Substitutions in a minibinder against TrmO

The target is the bacterial tRNA (N6-threonylcarbamoyladenosine(37)-N6)-methyltransferase TrmO.

Target sequence: MTISLEPIGWVRREEGTPTSPDELASRPARIELAPRFREGLSRISPGDELLVLFWMDRADRGRLLVHPRGDVRRPLRGVFATRSPHRPNPIGATTVRVIRVDQERGILEVEGLDALDGTPVLDLKATDPHFDRGAP

Starting binder sequence: RKYRNFESLPEIEDVINEYLAAEGATDEQIDQAYWLSRLYYSQPSTGDSDREVIDRALDAFDKFLREQGFDPAPLF

Predicted structure:
């Protein structure tokens, strides 16, 4: 059985090669939604937190073991015990803060996103402690 | 040719990780390299060519390594 996903939108950023992850994350990014998904932005407001799920198309899908954070001095760990992009389904997951919403144009401006221009966005979810934390 | 031929971004990351460990990079330097490489995995396969994406990543790593006091010439 194969599961097929369709991007709901794409990350849009001004041109420029970032020199560090902190530099990129400090810049606002836009998520441009395809027209058919724009209604999904209804009732999202500035100040809200959203979980952005995005596709890391160029990661190594064949890895099940990685050195934590790329540090080859550390023992290998299973990818599901890490946030490594190298995994069977390279889904990035980053919580962002909403700066601005333009539902008519399908533009969601956010801060804290660690994805480059052109990144496919798979989904947006509101954060919720019941779902975002493990139960005791 | 500005860089040697790499076939994928994970290949570049593996080379850099081995180099940083061998050169005695700090935990912070290794962590920064990890986050920098992570940014390039989200580039779609349907946009720019593989070569263009790989070259952009190499430019970023060349700049990063030089800023950290390393000499990337043997790697690339």
């Amino acid at each position: 059985m194969t599961i097929s996903l369709e991007p709901i939108g794409w990350v849009r950023r001004e041109e420029g090669t970032p020199t560090s992850p902190d530099e990129l994350a400090s810049r606002p990014a836009r998520i441009e939604l395809a027209p058919r998904f724009r209604e999904g932005l209804s009732r999202i407001s500035p100040g809200d937190e959203l979980l952005v799920l995005f596709w890391m198309d160029r990661a190594d899908r064949g890895r099940l073991l990685v050195h934590p954070r790329g540090d080859v001095r550390r023992p290998l760990r299973g990818v599901f015990a890490t946030r490594s992009p190298h995994r069977p389904n390279p889904i990035g997951a980053t919580t962002v803060r909403v700066i601005r919403v333009d539902q008519e144009r399908g533009i969601l401006e956010v801060e804290g996103l660690d994805a480059l221009d052109g990144t496919p966005v798979l989904d947006l979810k509101a954060t919720d402690p019941h779902f975002d934390r493990g139960a005791p | 040719r500005k860089y040697r031929n790499f076939e994928s971004l994970p290949e570049i990351e593996d080379v850099i990780n081995e180099y940083l460990a061998a050169e005695g990079a700090t935990d912070e330097q290794i962590d920064q390299a990890y986050w920098l490489s992570r940014l390039y995995y989200s580039q779609p396969s349907t946009g720019d060519s593989d070569r263009e994406v790989i070259d952009r990543a190499l430019d970023a790593f060349d700049k990063f390594l030089r800023e950290q006091g390393f000499d990337p010439a043997p790697l690339f």

All structures and binding outcomes here are computed predictions, not measurements.

1. The sequence containing N17H and P44S is predicted to bind about as tightly as the starting binder, which remains the parent sequence. In helix 1, H17 preserves the asparagine's hydrogen bond to the backbone of target G70. In the loop after helix 2, S44 gives up proline's packing on target G118 and backbone hydrogen bond to target R58, apparently at little net cost.

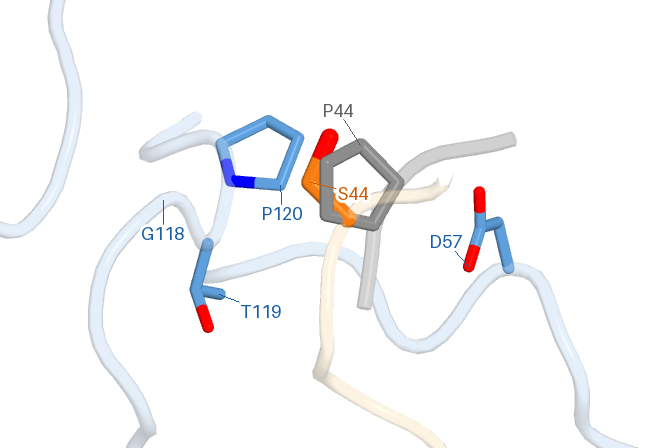
P44S near target D57, G118, T119 and P120, with the old side chain gray, the new one orange and target residues blue. Only one of the repeated predictions is pictured each time, with dashes for its possible hydrogen bonds; only those that persist from model to model count as bonds in the text.

2. D14F, A25Q and A60D are likely a large setback. No reliable pose emerges, so only the old contacts offer clues. Both alanines merely graze the target, whereas D14 in helix 1 forms a salt bridge with target R63 that phenylalanine cannot reproduce.

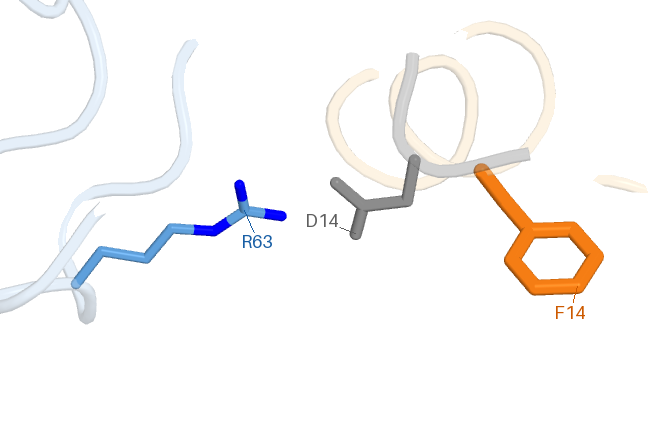
D14F beside target R63, with the variant laid onto the parent's pose.

3. The predicted verdict on E18R and R38K is essentially unchanged binding, and neither is kept. R18 in helix 1 loses most of the packing on target V72. In helix 2, K38 retains the salt bridge to target D114 and trades a hydrogen bond to target R83's backbone for packing on target M56 and P85. Either positive side chain seems adequate here.

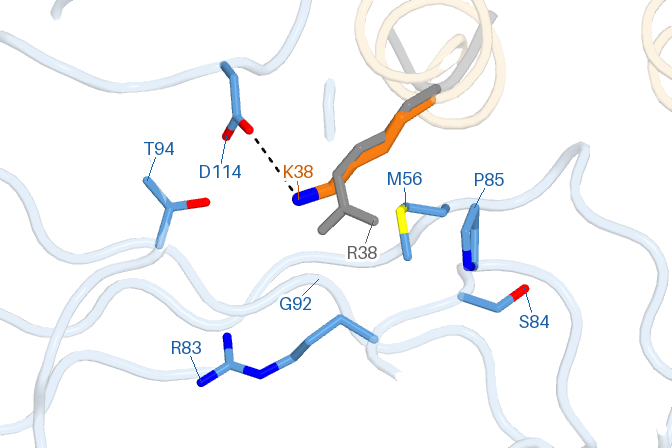
R38K among target M56, R83, P85 and D114.

4. The sequence containing P10Y, Y34G, L36V and Y41K is predicted to bind far more loosely, with no dependable pose. The substitutions remove the ring that lies on target R69 (Y34) and the one nestled among target R58, A59, P85 and H86 (Y41). Glycine may also destabilize helix 2, but the effects cannot be separated.

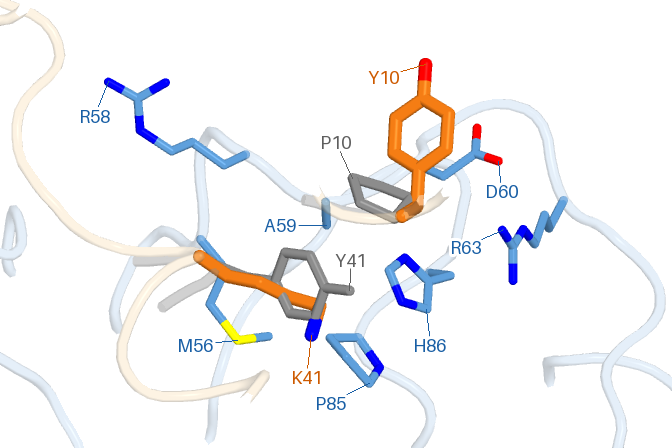
Y41K and P10Y with target R58, A59, D60, P85 and H86.

5. Y34M and L39F, both in helix 2, are likely a setback. M34 packs on target G70 instead of R69. F39 keeps target L24 and L116 but exchanges D114 for P18. Binder P44 and S45 lose backbone hydrogen bonds to target R58 and D57, suggesting that repacking the helix disturbs the following loop.

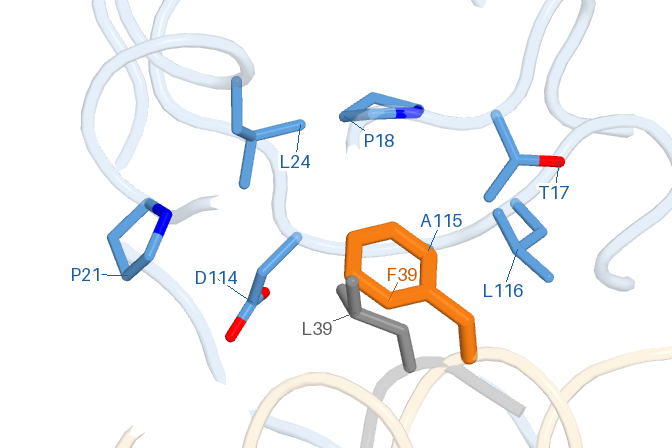
L39F near target P18, L24, D114 and L116.

6. The predicted verdict on Y40F, Y41F and S45R is improved binding, and this variant becomes the parent sequence. At the end of helix 2, F40 has little contact left with target L116, while F41 preserves the tyrosine's packing and backbone hydrogen bonds, so that hydroxyl appears dispensable. In the loop, R45 still hydrogen-bonds to target D57 and adds packing on D57 and R58. This may outweigh its proximity to the positive charge of target R58.

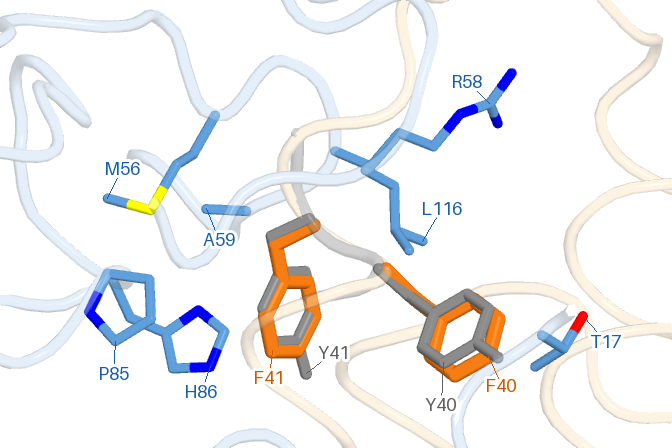
Y41F and Y40F with target R58, A59, P85, H86 and L116.

7. The sequence containing N17E, F41W, S42M and D48E is predicted to bind more loosely. Each position loses a hydrogen bond: E17 to target G70, the bulkier W41 to target D57, M42 to target T119, and E48 in the loop to target R58. New packing on target M56, A115 and L116 apparently fails to compensate.

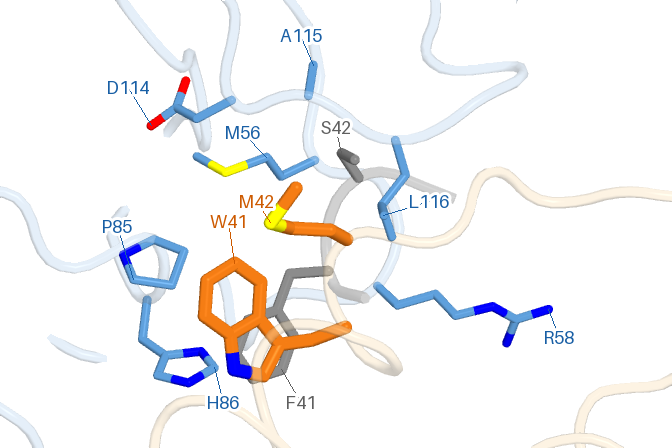
F41W and S42M with target M56, R58, P85, H86, A115 and L116.

8. L9F, E13K and P44G are likely a large setback. In helix 1, F9 still packs on target R58, but K13 loses the hydrogen bond to target H86 and brings positive charge near target R63. G44 sheds its packing on target G118 and P120, and binder F41 loses its backbone pairing with target D57 and R58. Repulsion and a more flexible loop could both contribute.

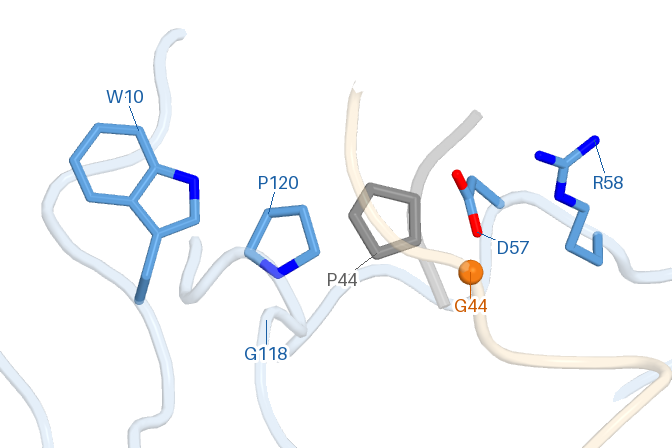
P44G near target D57, R58, G118 and P120.

9. The predicted verdict on N17S, A21Q, D31N and Y34E is reduced binding. S17 and Q21 both hydrogen-bond to target G70's backbone. In helix 2, however, N31 reduces the salt bridge with target R69 to a neutral hydrogen bond, and E34 loses the ring's contact with target P85. The salt bridge between binder D27 and target R73 also disappears, so weaker charge pairing is a plausible cause.

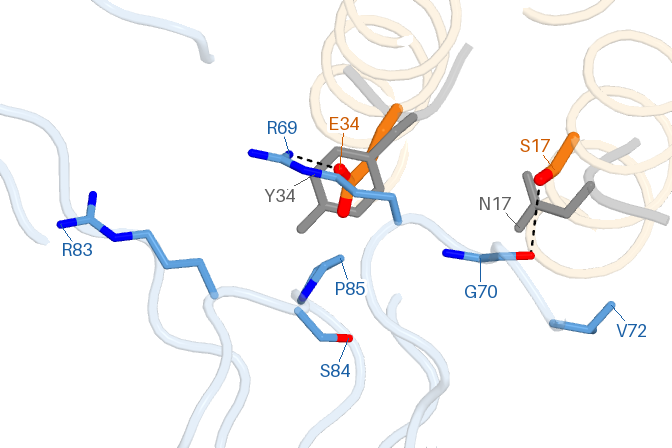
Y34E and N17S near target R69, G70 and P85.

10. The sequence containing Q32D and Q43M is predicted to bind more loosely. Position 32 in helix 2 still only brushes target P21, and M43 in the loop keeps both the backbone hydrogen bond to target R58 and the packing on target L116. Binder P44 slips off target P120, but the contacts otherwise leave the decline unexplained.

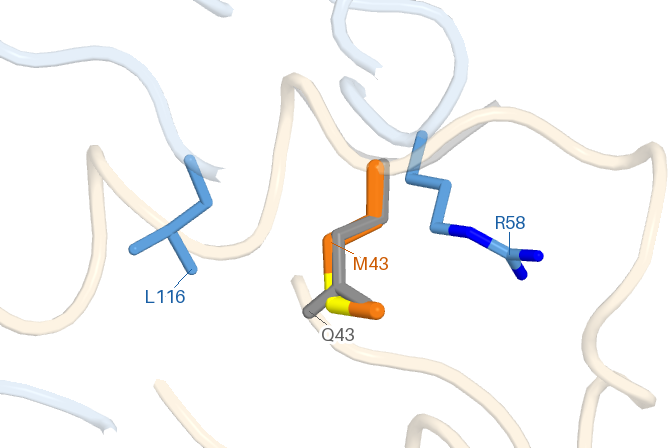
Q43M beside target R58 and L116.

11. E13D, I30V, S42D and V53A are likely a large setback. The shorter D13 no longer hydrogen-bonds to target H86, and A53 in helix 3 hardly reaches target R58, while V30 still packs on target D71. D42 loses target F54 and T119, probably because a carboxylate suits this largely nonpolar pocket poorly.

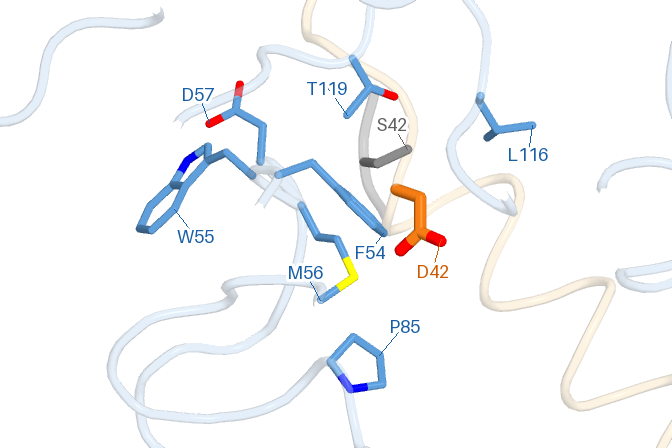
S42D among target F54, M56, L116 and T119.

12. The predicted verdict on N17Y, D31E, F41Y and R45Q is greatly reduced binding. E31 keeps the salt bridge to target R69, and Y41 keeps the backbone pairing, making them less obvious causes. Y17 loses the hydrogen bond to target G70. Q45 leaves target D57 and R58 for W10, and binder Q43 and P44 lose their backbone bonds to target R58, suggesting that the loop has lost its anchorage.

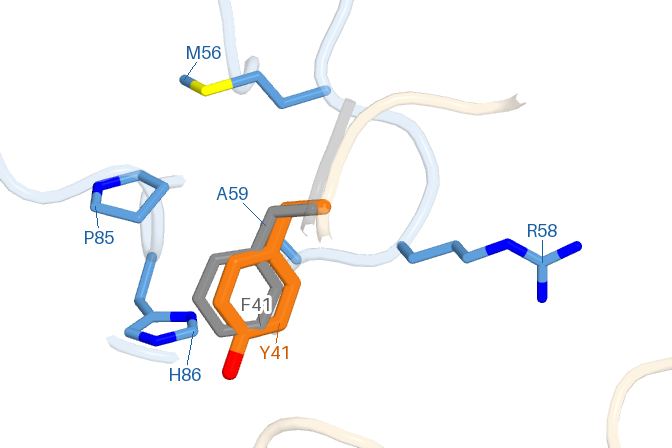
F41Y among target M56, R58, A59, P85 and H86.

13. The sequence containing I30V, W35H, R38K and S42T, all in helix 2, is predicted to bind more tightly and becomes the parent sequence. V30 keeps target D71, H35 keeps target P21 but releases R69, and K38 bridges to target D114 while packing on M56. T42 retains serine's hydrogen bond to target T119 and adds a backbone bond to it, a bond to target L116's backbone and packing on target A115. Threonine's hydroxyl and extra methyl plausibly fit the pocket better, though no variant tests S42T alone.

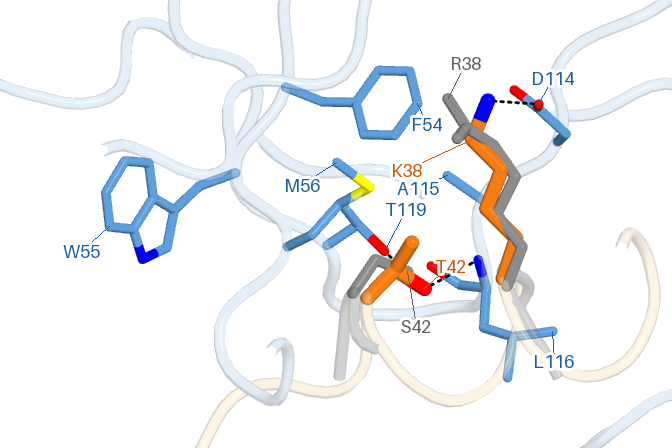
S42T and R38K with target F54, M56, D114, A115, L116 and T119.

14. D31Y and T42F are likely a large setback. Y31 replaces the salt bridge to target R69 with packing alone. F42 touches target M56 and T119 but loses all of threonine's hydrogen bonds. Added aromatic surface seems a poor exchange for these polar interactions.

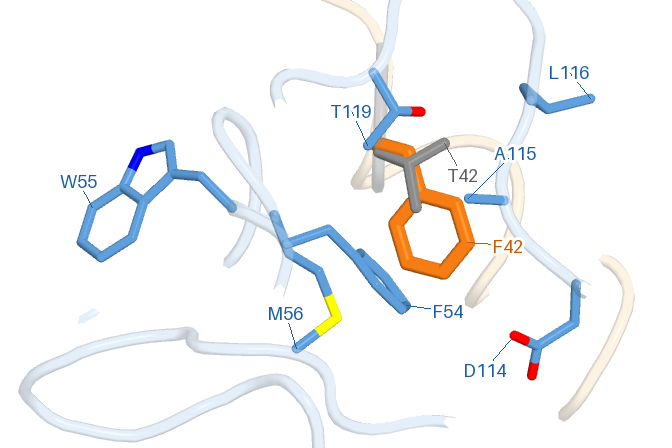
T42F among target F54, M56, L116 and T119.

15. The predicted verdict on L9Q, A25Y, Y34Q and F41D is greatly reduced binding, and the variant has no trustworthy pose. Polar side chains replace L9, which packs on target R58, and the rings at 34 and 41, which both touch target P85. Losing this hydrophobic cover may be responsible.

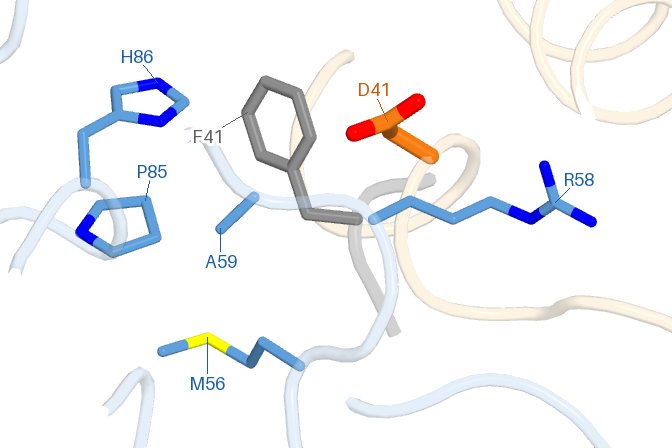
F41D near target R58, A59, P85 and H86, with the variant laid onto the parent's pose.

16. The sequence containing T46E and E67R is predicted to bind more tightly and becomes the parent sequence. Neither original residue makes lasting target contact, nor does E46 in the loop. R67 reaches from helix 3 to pack on target T19 and hydrogen-bond to its side chain and backbone, and binder A60 now packs there too. Arginine's long reach and hydrogen-bond donors offer the likeliest explanation.

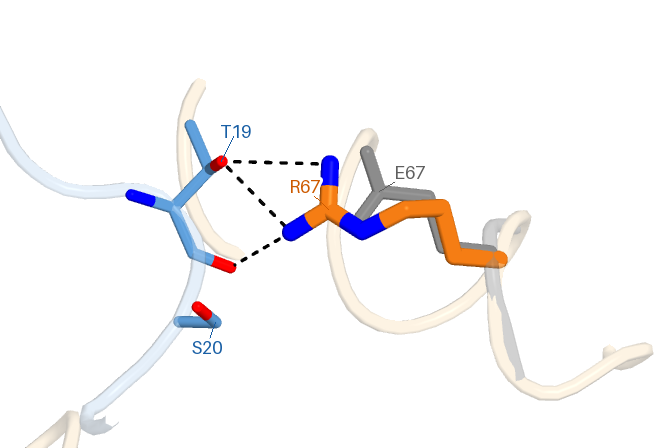
E67R beside target T19 and S20.

17. P10W, F41V and T42Y are likely a large setback. W10 in helix 1 leaves target A59 and H86 and picks up R63. The smaller V41 loses packing on target R58 and the backbone bond to target D57. Y42 packs broadly but forfeits threonine's hydrogen bonds, consistent with a pocket that prefers a small residue.

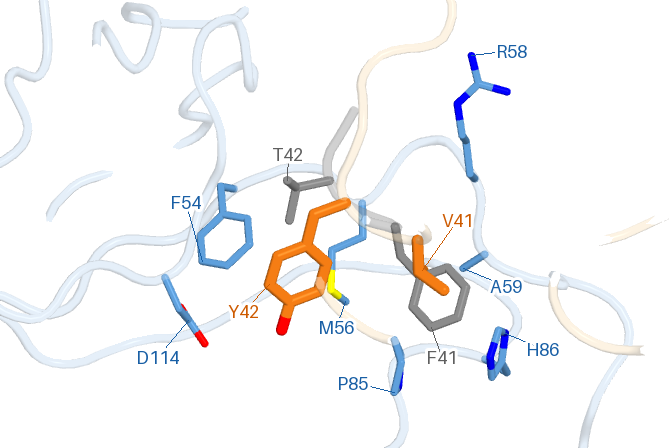
T42Y and F41V with target F54, M56, R58, P85, H86 and D114.

18. The predicted verdict on L36I and D48E is greatly reduced binding. In helix 2, L36 lies along target P18, T19 and S20, whereas the β-branched I36 packs only on target P21. Binder K63 and R67 also lose contacts with target T19. As in variant 7, E48 loses the backbone bond to target R58, so either substitution could contribute.

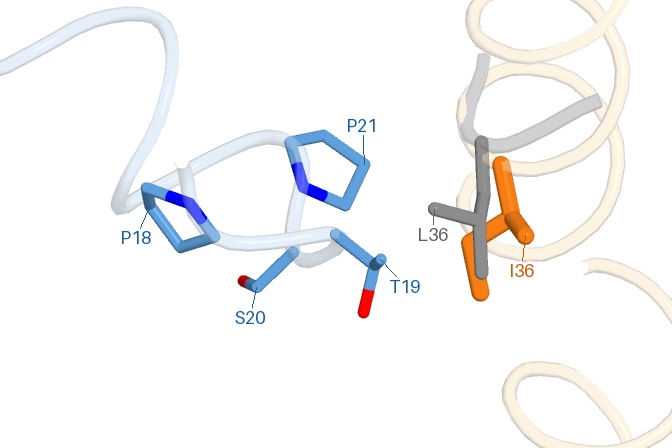
L36I near target P18, T19, S20 and P21.

The best design is variant 16, which carries I30V, W35H, R38K, Y40F, Y41F, S42T, S45R, T46E and E67R. It is predicted to bind far better than the starting binder, with a confidently modelled interface.

Final binder sequence: RKYRNFESLPEIEDVINEYLAAEGATDEQVDQAYHLSKLFFTQPREGDSDREVIDRALDAFDKFLRRQGFDPAPLF

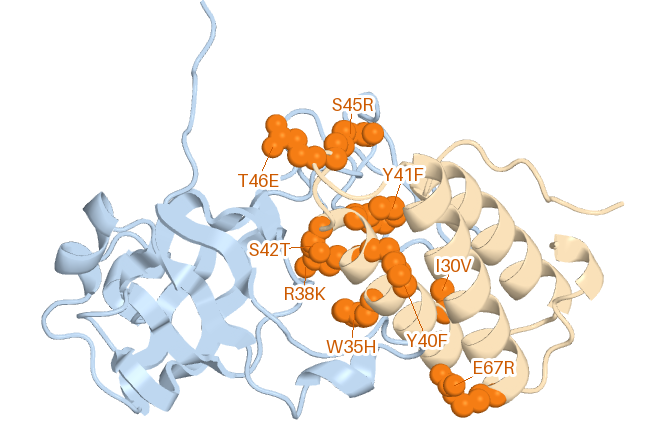
The final complex, with the target pale blue, the binder pale orange and side chains that differ from the start shown as orange spheres.

The predictions favor an interface centered on the end of binder helix 2 and the following loop, although grouped substitutions leave individual contributions uncertain. Position 41 suits a phenylalanine-sized ring against target R58, A59, P85 and H86, with its backbone paired to target D57 and R58. Position 42 suits a small hydroxyl side chain, preferably threonine, bonded to target T119. Binder R45 and D48 help hold the loop against target D57 and R58.

Around this center, the predictions favor acidic binder residues at 14, 27, 31 and 50 facing the target's arginines, glutamate at 13 for target H86, and a positive residue at 38 for target D114. Asparagine or histidine serves at 17, with tyrosine at 34 and leucines at 36 and 39 providing packing, and arginine at 67 reaching target T19. They argue against charged or small residues at 41, bulky or acidic residues at 42, positive charge at 13, and changes that pull the loop's backbone away from target D57 and R58.